# A nanobody against a Blastocystis SKP1 domain

The target is the SKP1 component POZ domain-containing protein of Blastocystis hominis, possibly just one domain of it, and the binder is a nanobody (VHH). All structures and outcomes here are computed by a structural model and remain unverified by experiment.

Target sequence: MQPQEGVETIKIISSDNKEFVVEKKIAFMSELIKHLYDVSPETSREIVVPDVSGDILGRVILFCSHHCDNPMPEIEKPLKSNKMEENVDKWDADFIDLEDSVLYQIVTASNYLMIQSLLDLAYP

Starting nanobody: EVQLQASGGGLVQPGGSLRLSCAASGIDSDRVLMSWYRQAPGKQREVVATILSETFIAYQDSVEGRFTISRDMAKNTVYLQMNSLKPEDTAVYFCNAKILDRRFEEYWGQGTQVTVSS

Folding the sequences together gives this model.
């Protein structure tokens, strides 16, 4: 997703130096990024995320972009079904229909970035 | 039950120093984002310093270079060393914890008054 002209952005940098320039509202799905911005907006224009590859970071940013204006509904626990499509919206179910190794990396990244809805989705 | 006990406030002259302490109990996790906030009369509460690890520390611009946040993991205690204090640092200071392993659950300590006045 390309940021709109004139909108404040934050650059998020993966461990393999892939850069993502995202609108502030998308980045603020991360409570960590929001907290750092509240501490010092000047120093929080660029944020390096350790141990998260560009592929994983890109997926996390896609989730945040999808939900920044449409919050994910709370996931009822215990889950009512072993078919995730029956517990969450189809988009969310498709988003986490991933190999375990990739899903683990998303869990790790969402925990670090403090993105509760993604953590709830990826680690039921 | 998680409890945060802030202490160390007091009255000091401009240019003086104070050290705030926040003792935490009931936290079973090493993955805790600890912060100091302050609230001056008639103003909104604002974050002044935060620590997640020895390599993850951030300061509000107005206190950087004067304040130092640190944590003693063995004592579950967070400190705020405040040097070169100014009248504008006068506020009630609060410690805050966000526990990553408990879905970022947030806890607040009681405030401790810091007054910088001649």

Residues are numbered sequentially along each chain, without an antibody numbering scheme.

The starting design covers two patches. At the first, the target's helical H35 lies against the binder's L33 in CDR1 and forms hydrogen bonds with the binder's S35 and T50. F56 of CDR2 rests on the target's L32 and L36, while the binder's V47 and A58 meet the target's V39. At the edge, the binder's D61 hydrogen-bonds to the target's S40, close to the like-charged E42.

CDR3 holds the second patch. Its K98, L100 and F104 gather around the target's loop residue M114, and F104 also reaches the target's I115 and Q116. The binder's R103 forms a salt bridge with the target's D120 but lies near the target's positive K77.

Each step applies one or more substitutions to the incumbent, the best design so far.

## Step 1: V32→M, L33→Y and R102→G

The variant with V32→M, L33→Y and R102→G is predicted to bind the target worse. Of the original binder residues, only L33 makes steady contact, against the target's H35. The variant cannot be placed reliably, so its contacts offer no explanation. Glycine might loosen CDR3, but no single substitution can be blamed, and the starting design stays.

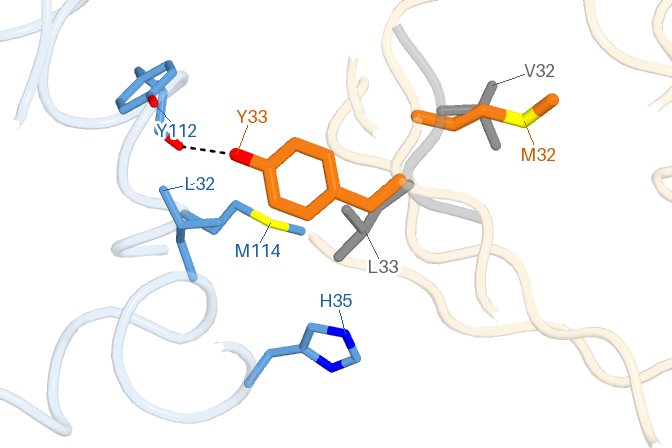
L33→Y and V32→M near the target's L32, H35, Y112 and M114, with old side chains gray, new ones orange and target residues blue. Each close-up shows one of several predicted models, with close polar atoms joined by dashes; the text follows the consensus of the predictions, so the two can differ.

## Step 2: F56→W and Y59→Q

Against F56→W with Y59→Q, the incumbent is expected to remain the better binder. Its F56 covers the target's L32 and L36, while its Y59 only grazes the target's V39 and S40. The variant has no dependable pose. Tryptophan may be too bulky for the leucine surface, although glutamine could also be responsible.

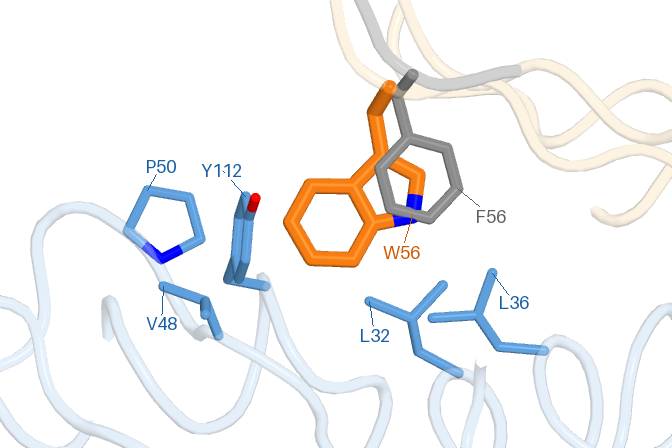
F56→W beside the target's L32, L36, V48, P50 and Y112.

## Step 3: L33→V and S35→D

With L33→V and S35→D, predicted affinity worsens. Both original binder residues engage the target's H35, leucine by nonpolar contact and serine by a hydrogen bond. Valine has less reach, and aspartate brings a charge that is costly to bury. Either could disturb the histidine's setting, but the variant's placement is too uncertain to tell.

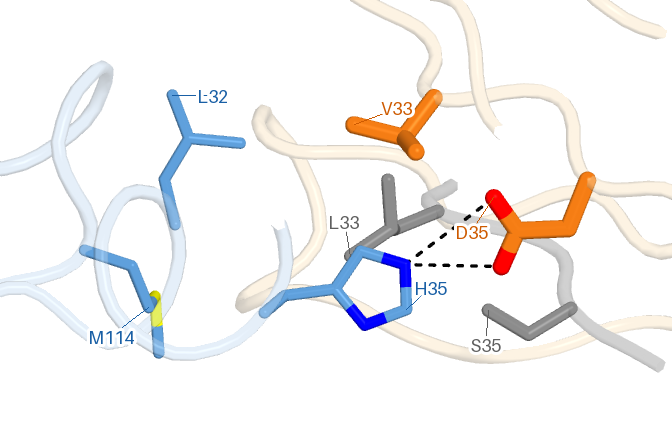
L33→V and S35→D around the target's L32, H35 and M114.

## Step 4: F104→Q

The F104→Q variant is predicted to bind far worse. The binder's phenylalanine lies across the target's M114, I115 and Q116, and with glutamine the model finds no convincing arrangement. Because the substitution stands alone, the loss belongs to this position. A flexible, polar amide probably cannot replace a broad nonpolar ring here.

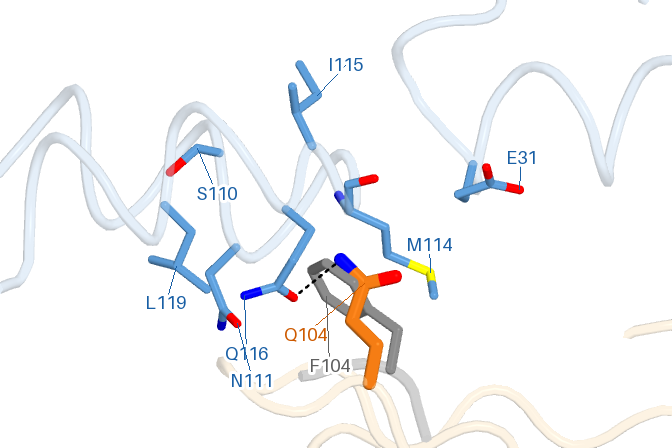
F104→Q among target residues including N111, M114, I115, Q116 and L119.

## Step 5: T50→I, R103→L and F104→E

If T50→I, R103→L and F104→E are made together, the incumbent is the better predicted binder by a wide margin. The side chains can no longer supply a hydrogen bond to the target's H35, a salt bridge to its D120 or a ring against its M114. No reliable pose emerges. The result agrees with step 4, though it does not separate the three changes.

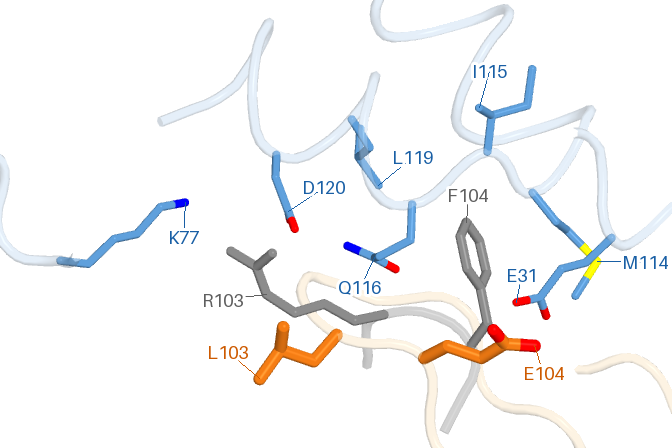
F104→E and R103→L, overlaid on the earlier design's pose, near the target's K77, M114, I115, Q116 and D120.

## Step 6: S35→K, K98→L and L100→I

For S35→K, K98→L and L100→I, computed affinity falls sharply. In the incumbent, S35 hydrogen-bonds to the target's H35, and K98 and L100 flank the target's M114. A long, charged lysine may not fit where serine sits, and the branched replacements reshape CDR3. These remain conjectures, since the variant's position is unresolved.

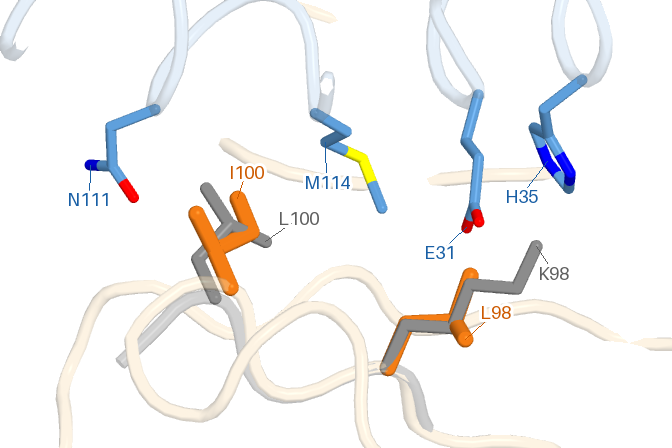
L100→I and K98→L, overlaid on the earlier design's pose, near the target's E31, H35, N111 and M114.

## Step 7: Y59→F

The Y59→F variant is predicted to bind about as well as the incumbent. Either ring only brushes the target's V39 and S40, so the hydroxyl appears dispensable. The binder's R103 no longer lies close to the target's K77, with no evident benefit. The incumbent is retained.

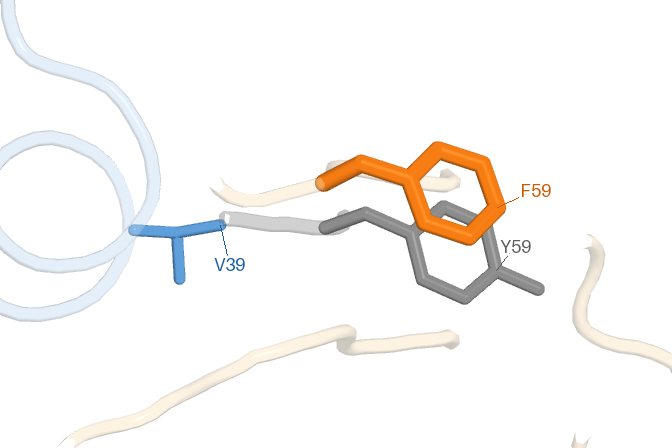
Y59→F beside the target's V39.

## Step 8: A58→E

Set against A58→E, the incumbent is expected to be much the stronger binder. Its alanine sits directly against the target's V39, and the glutamate variant has no trustworthy pose. The likely reason is that a close, nonpolar contact offers neither room nor compensation for a larger, charged side chain.

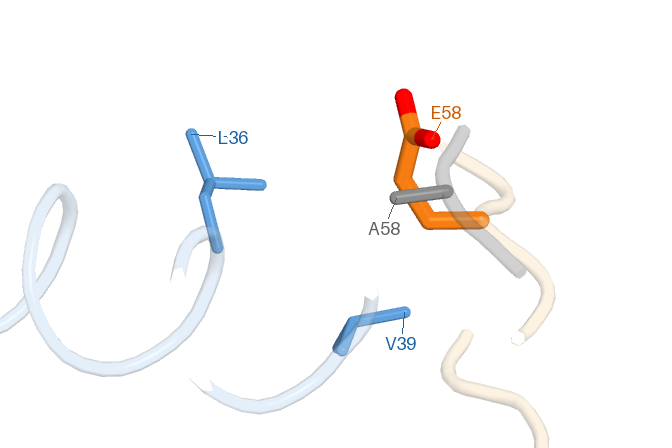
A58→E facing the target's L36 and V39.

## Step 9: F56→Y and L100→N

With F56→Y and L100→N, modelled affinity declines. Both substitutions add polarity at nonpolar contacts, the first against the target's L32 and L36 and the second against its M114. The variant cannot be positioned with confidence, and the two effects are not separable. The starting design remains the incumbent.

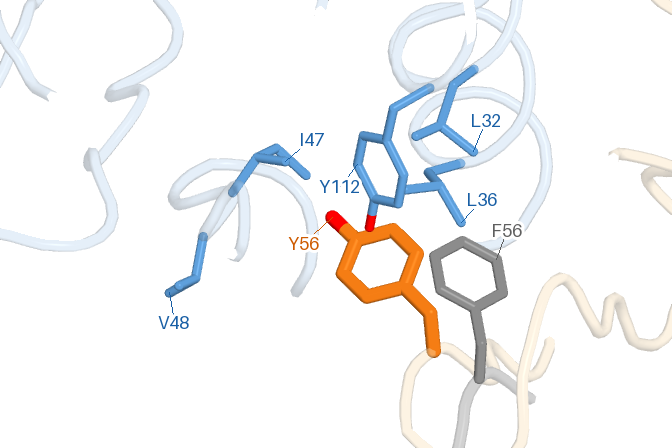
F56→Y near the target's L32, L36, I47, V48 and Y112.

## Step 10: R31→L, L33→Y and L100→R

The variant carrying R31→L, L33→Y and L100→R is predicted to bind better. Where the binder's L33 meets only the target's H35, Y33 spans the target's L32, H35 and M114. L31 gives up a faint contact with the target's N111, and R100 leaves the target's M114 to graze N111. Elsewhere, the binder's F104 gains a backbone hydrogen bond to the target's Q116, while its F56 loses the target's L32.

The tyrosine plausibly helps by joining the two patches, but it also appears in the weaker variant of step 1, so its value may depend on its companions. All three substitutions are carried forward.

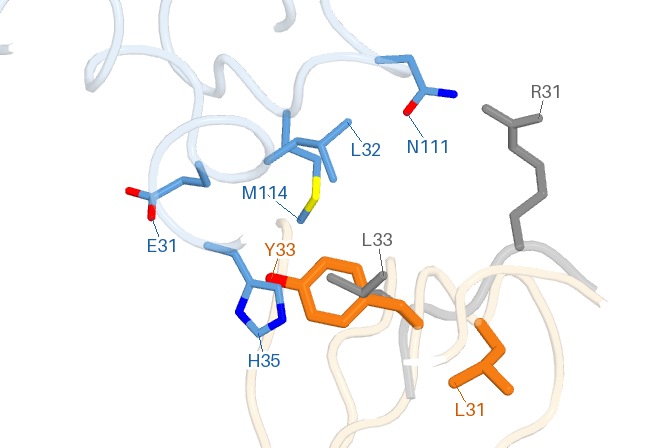
L33→Y and R31→L near the target's E31, L32, H35, N111 and M114.

## Step 11: D28→L

Once D28→L is made, the incumbent is far outperformed in predicted binding. Neither aspartate nor leucine at this CDR1 position makes steady contact with the target, so direct contacts do not explain the gain. Elsewhere, the binder's Y33 gains a hydrogen bond to the target's H35 and its K98 a salt bridge to the target's E31. The binder's F104 stops resting against the target's Q116 but keeps the backbone hydrogen bond.

Leucine may alter how CDR1 settles, or removing a negative charge may suit an acidic target. This variant becomes the incumbent.

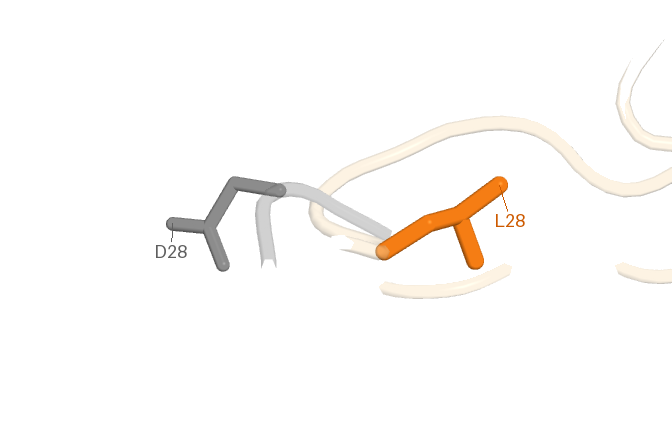
D28→L, with the earlier binder overlaid on the variant's pose and no target residue near enough to draw.

## Step 12: R100→I, R103→G and F104→H

For R100→I, R103→G and F104→H, predicted affinity drops steeply. In the incumbent, R100 now hydrogen-bonds to the target's N111, R103 pairs with the target's D120, and F104 lies on the target's M114 and L119. The variant replaces all of these side chains and has no credible pose. Histidine is smaller and more polar than phenylalanine, which fits the earlier losses at 104, but the other changes may contribute.

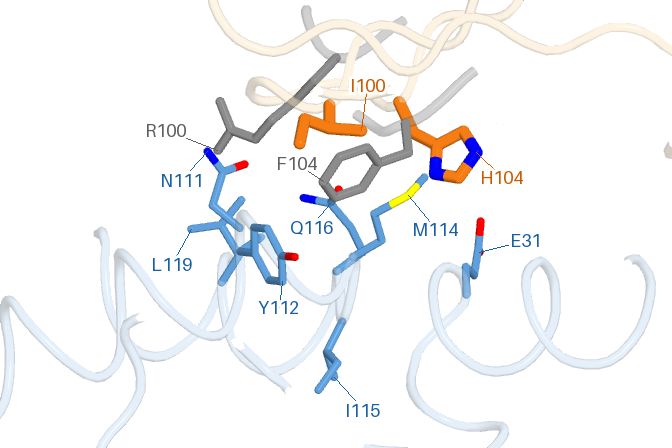
F104→H and R100→I near the target's N111, Y112, M114, I115, Q116 and L119.

## Step 13: V32→M

The V32→M variant is expected to bind about the same. The binder's valine scarcely reaches the target's M114, whereas methionine rests against it. The binder's Y33 and L52 also pick up the target's L32, and its F104 regains side contact with the target's Q116. Added contact does not ensure a predicted gain, and the incumbent stays.

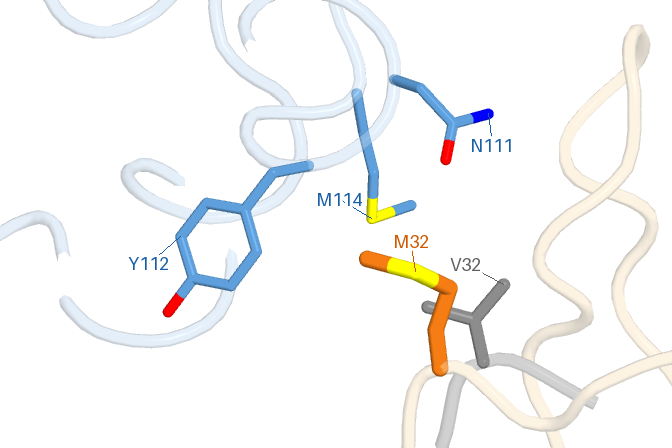
V32→M beside the target's N111, Y112 and M114.

## Step 14: V32→M, E54→D and F56→Y

With V32→M, E54→D and F56→Y, the incumbent is roughly matched in predicted binding. The binder's M32 reaches the target's L32, Y112 and M114. Its Y56 keeps the contact with the target's L36, and position 54 stays clear of the target with either acid.

In CDR3, R102 gains hydrogen bonds involving backbone atoms with the target's Q116 and Y123. Meanwhile R100 loses its hydrogen bond to the target's N111, and R103 loses the target's Q116 and D120. Gains and losses may cancel, and nothing is carried forward.

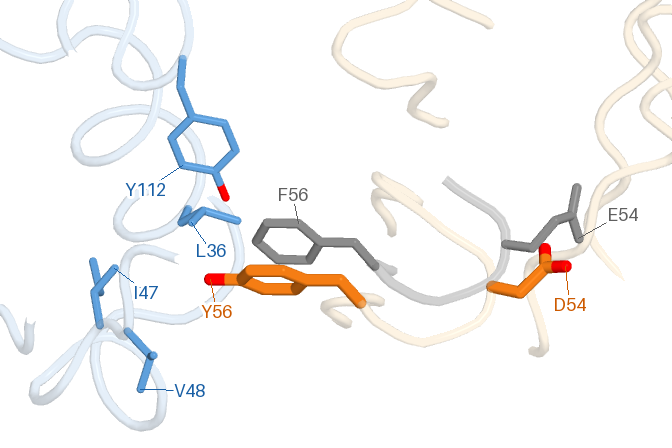
F56→Y and E54→D near the target's L36, I47, V48 and Y112.

## Step 15: V32→M and T55→G

With V32→M and T55→G, predicted affinity improves. The binder's M32 lies against the target's N111 and M114, while position 55 has no steady contact before or after. Around it, however, CDR2 engages more fully: T50 meets the target's V39, L52 meets the target's L32, and E54 hydrogen-bonds to the target's Y112.

Since V32→M alone makes little difference in step 13, the gain points to T55→G, by itself or together with methionine. Glycine may permit a backbone turn that brings its neighbours into place. Both substitutions are kept.

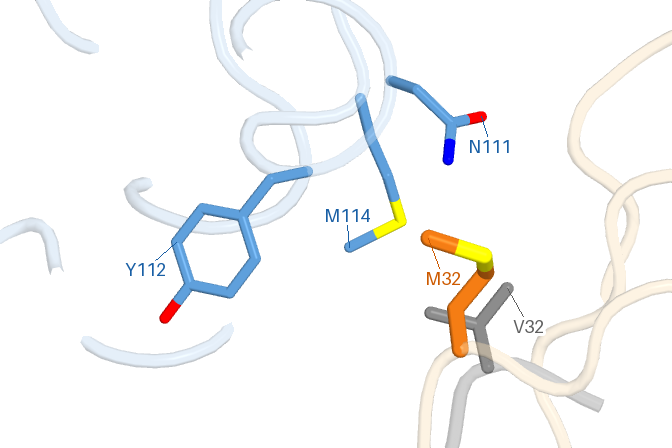
V32→M alongside the target's N111, Y112 and M114.

## The final design

The best design overall is that of step 15, carrying D28→L, R31→L, V32→M, L33→Y, T55→G and L100→R. Its interface is modelled with confidence, and it is predicted to bind far better than the start.

Final nanobody: EVQLQASGGGLVQPGGSLRLSCAASGILSDLMYMSWYRQAPGKQREVVATILSEGFIAYQDSVEGRFTISRDMAKNTVYLQMNSLKPEDTAVYFCNAKIRDRRFEEYWGQGTQVTVSS

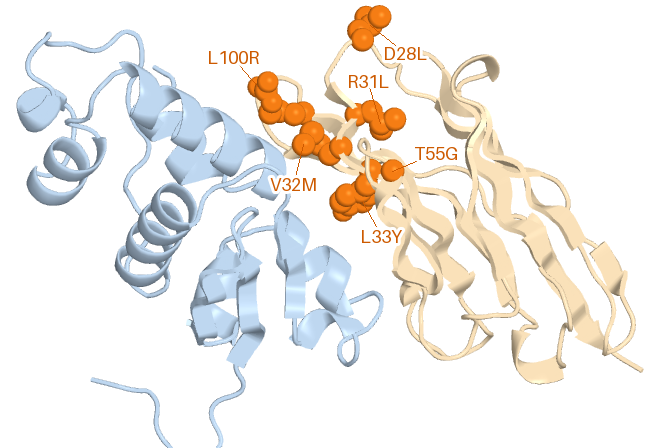
The whole final complex, with the target pale blue, the binder pale orange and side chains that differ from the start as orange spheres.

## What the target asks of a binder

The predictions favor a binder that surrounds the target's H35 with hydrogen-bonding side chains, here Y33, S35 and T50, and covers the target's M114 with the nonpolar surfaces of M32, Y33, K98 and F104. The binder's position 104 is best left as phenylalanine, since every variant with a more polar residue there fares far worse. Its position 58 suits a small, uncharged side chain against the target's V39, and its position 56 accepts phenylalanine or, in at least one setting, tyrosine against the target's L36.

Around these contacts, the favored design pairs K98 with the target's E31, R100 with the target's N111 and E54 with the target's Y112. The salt bridge to the target's D120 appears less essential, as it is absent from the final interface. Away from the target, the predictions favor leucine at binder position 28 and, alongside M32, glycine at 55.

The clearest things to avoid are a polar replacement for the binder's F104 and glutamate at its position 58. Charged residues at binder position 35 are also suspect, although they appear only in combination with other substitutions.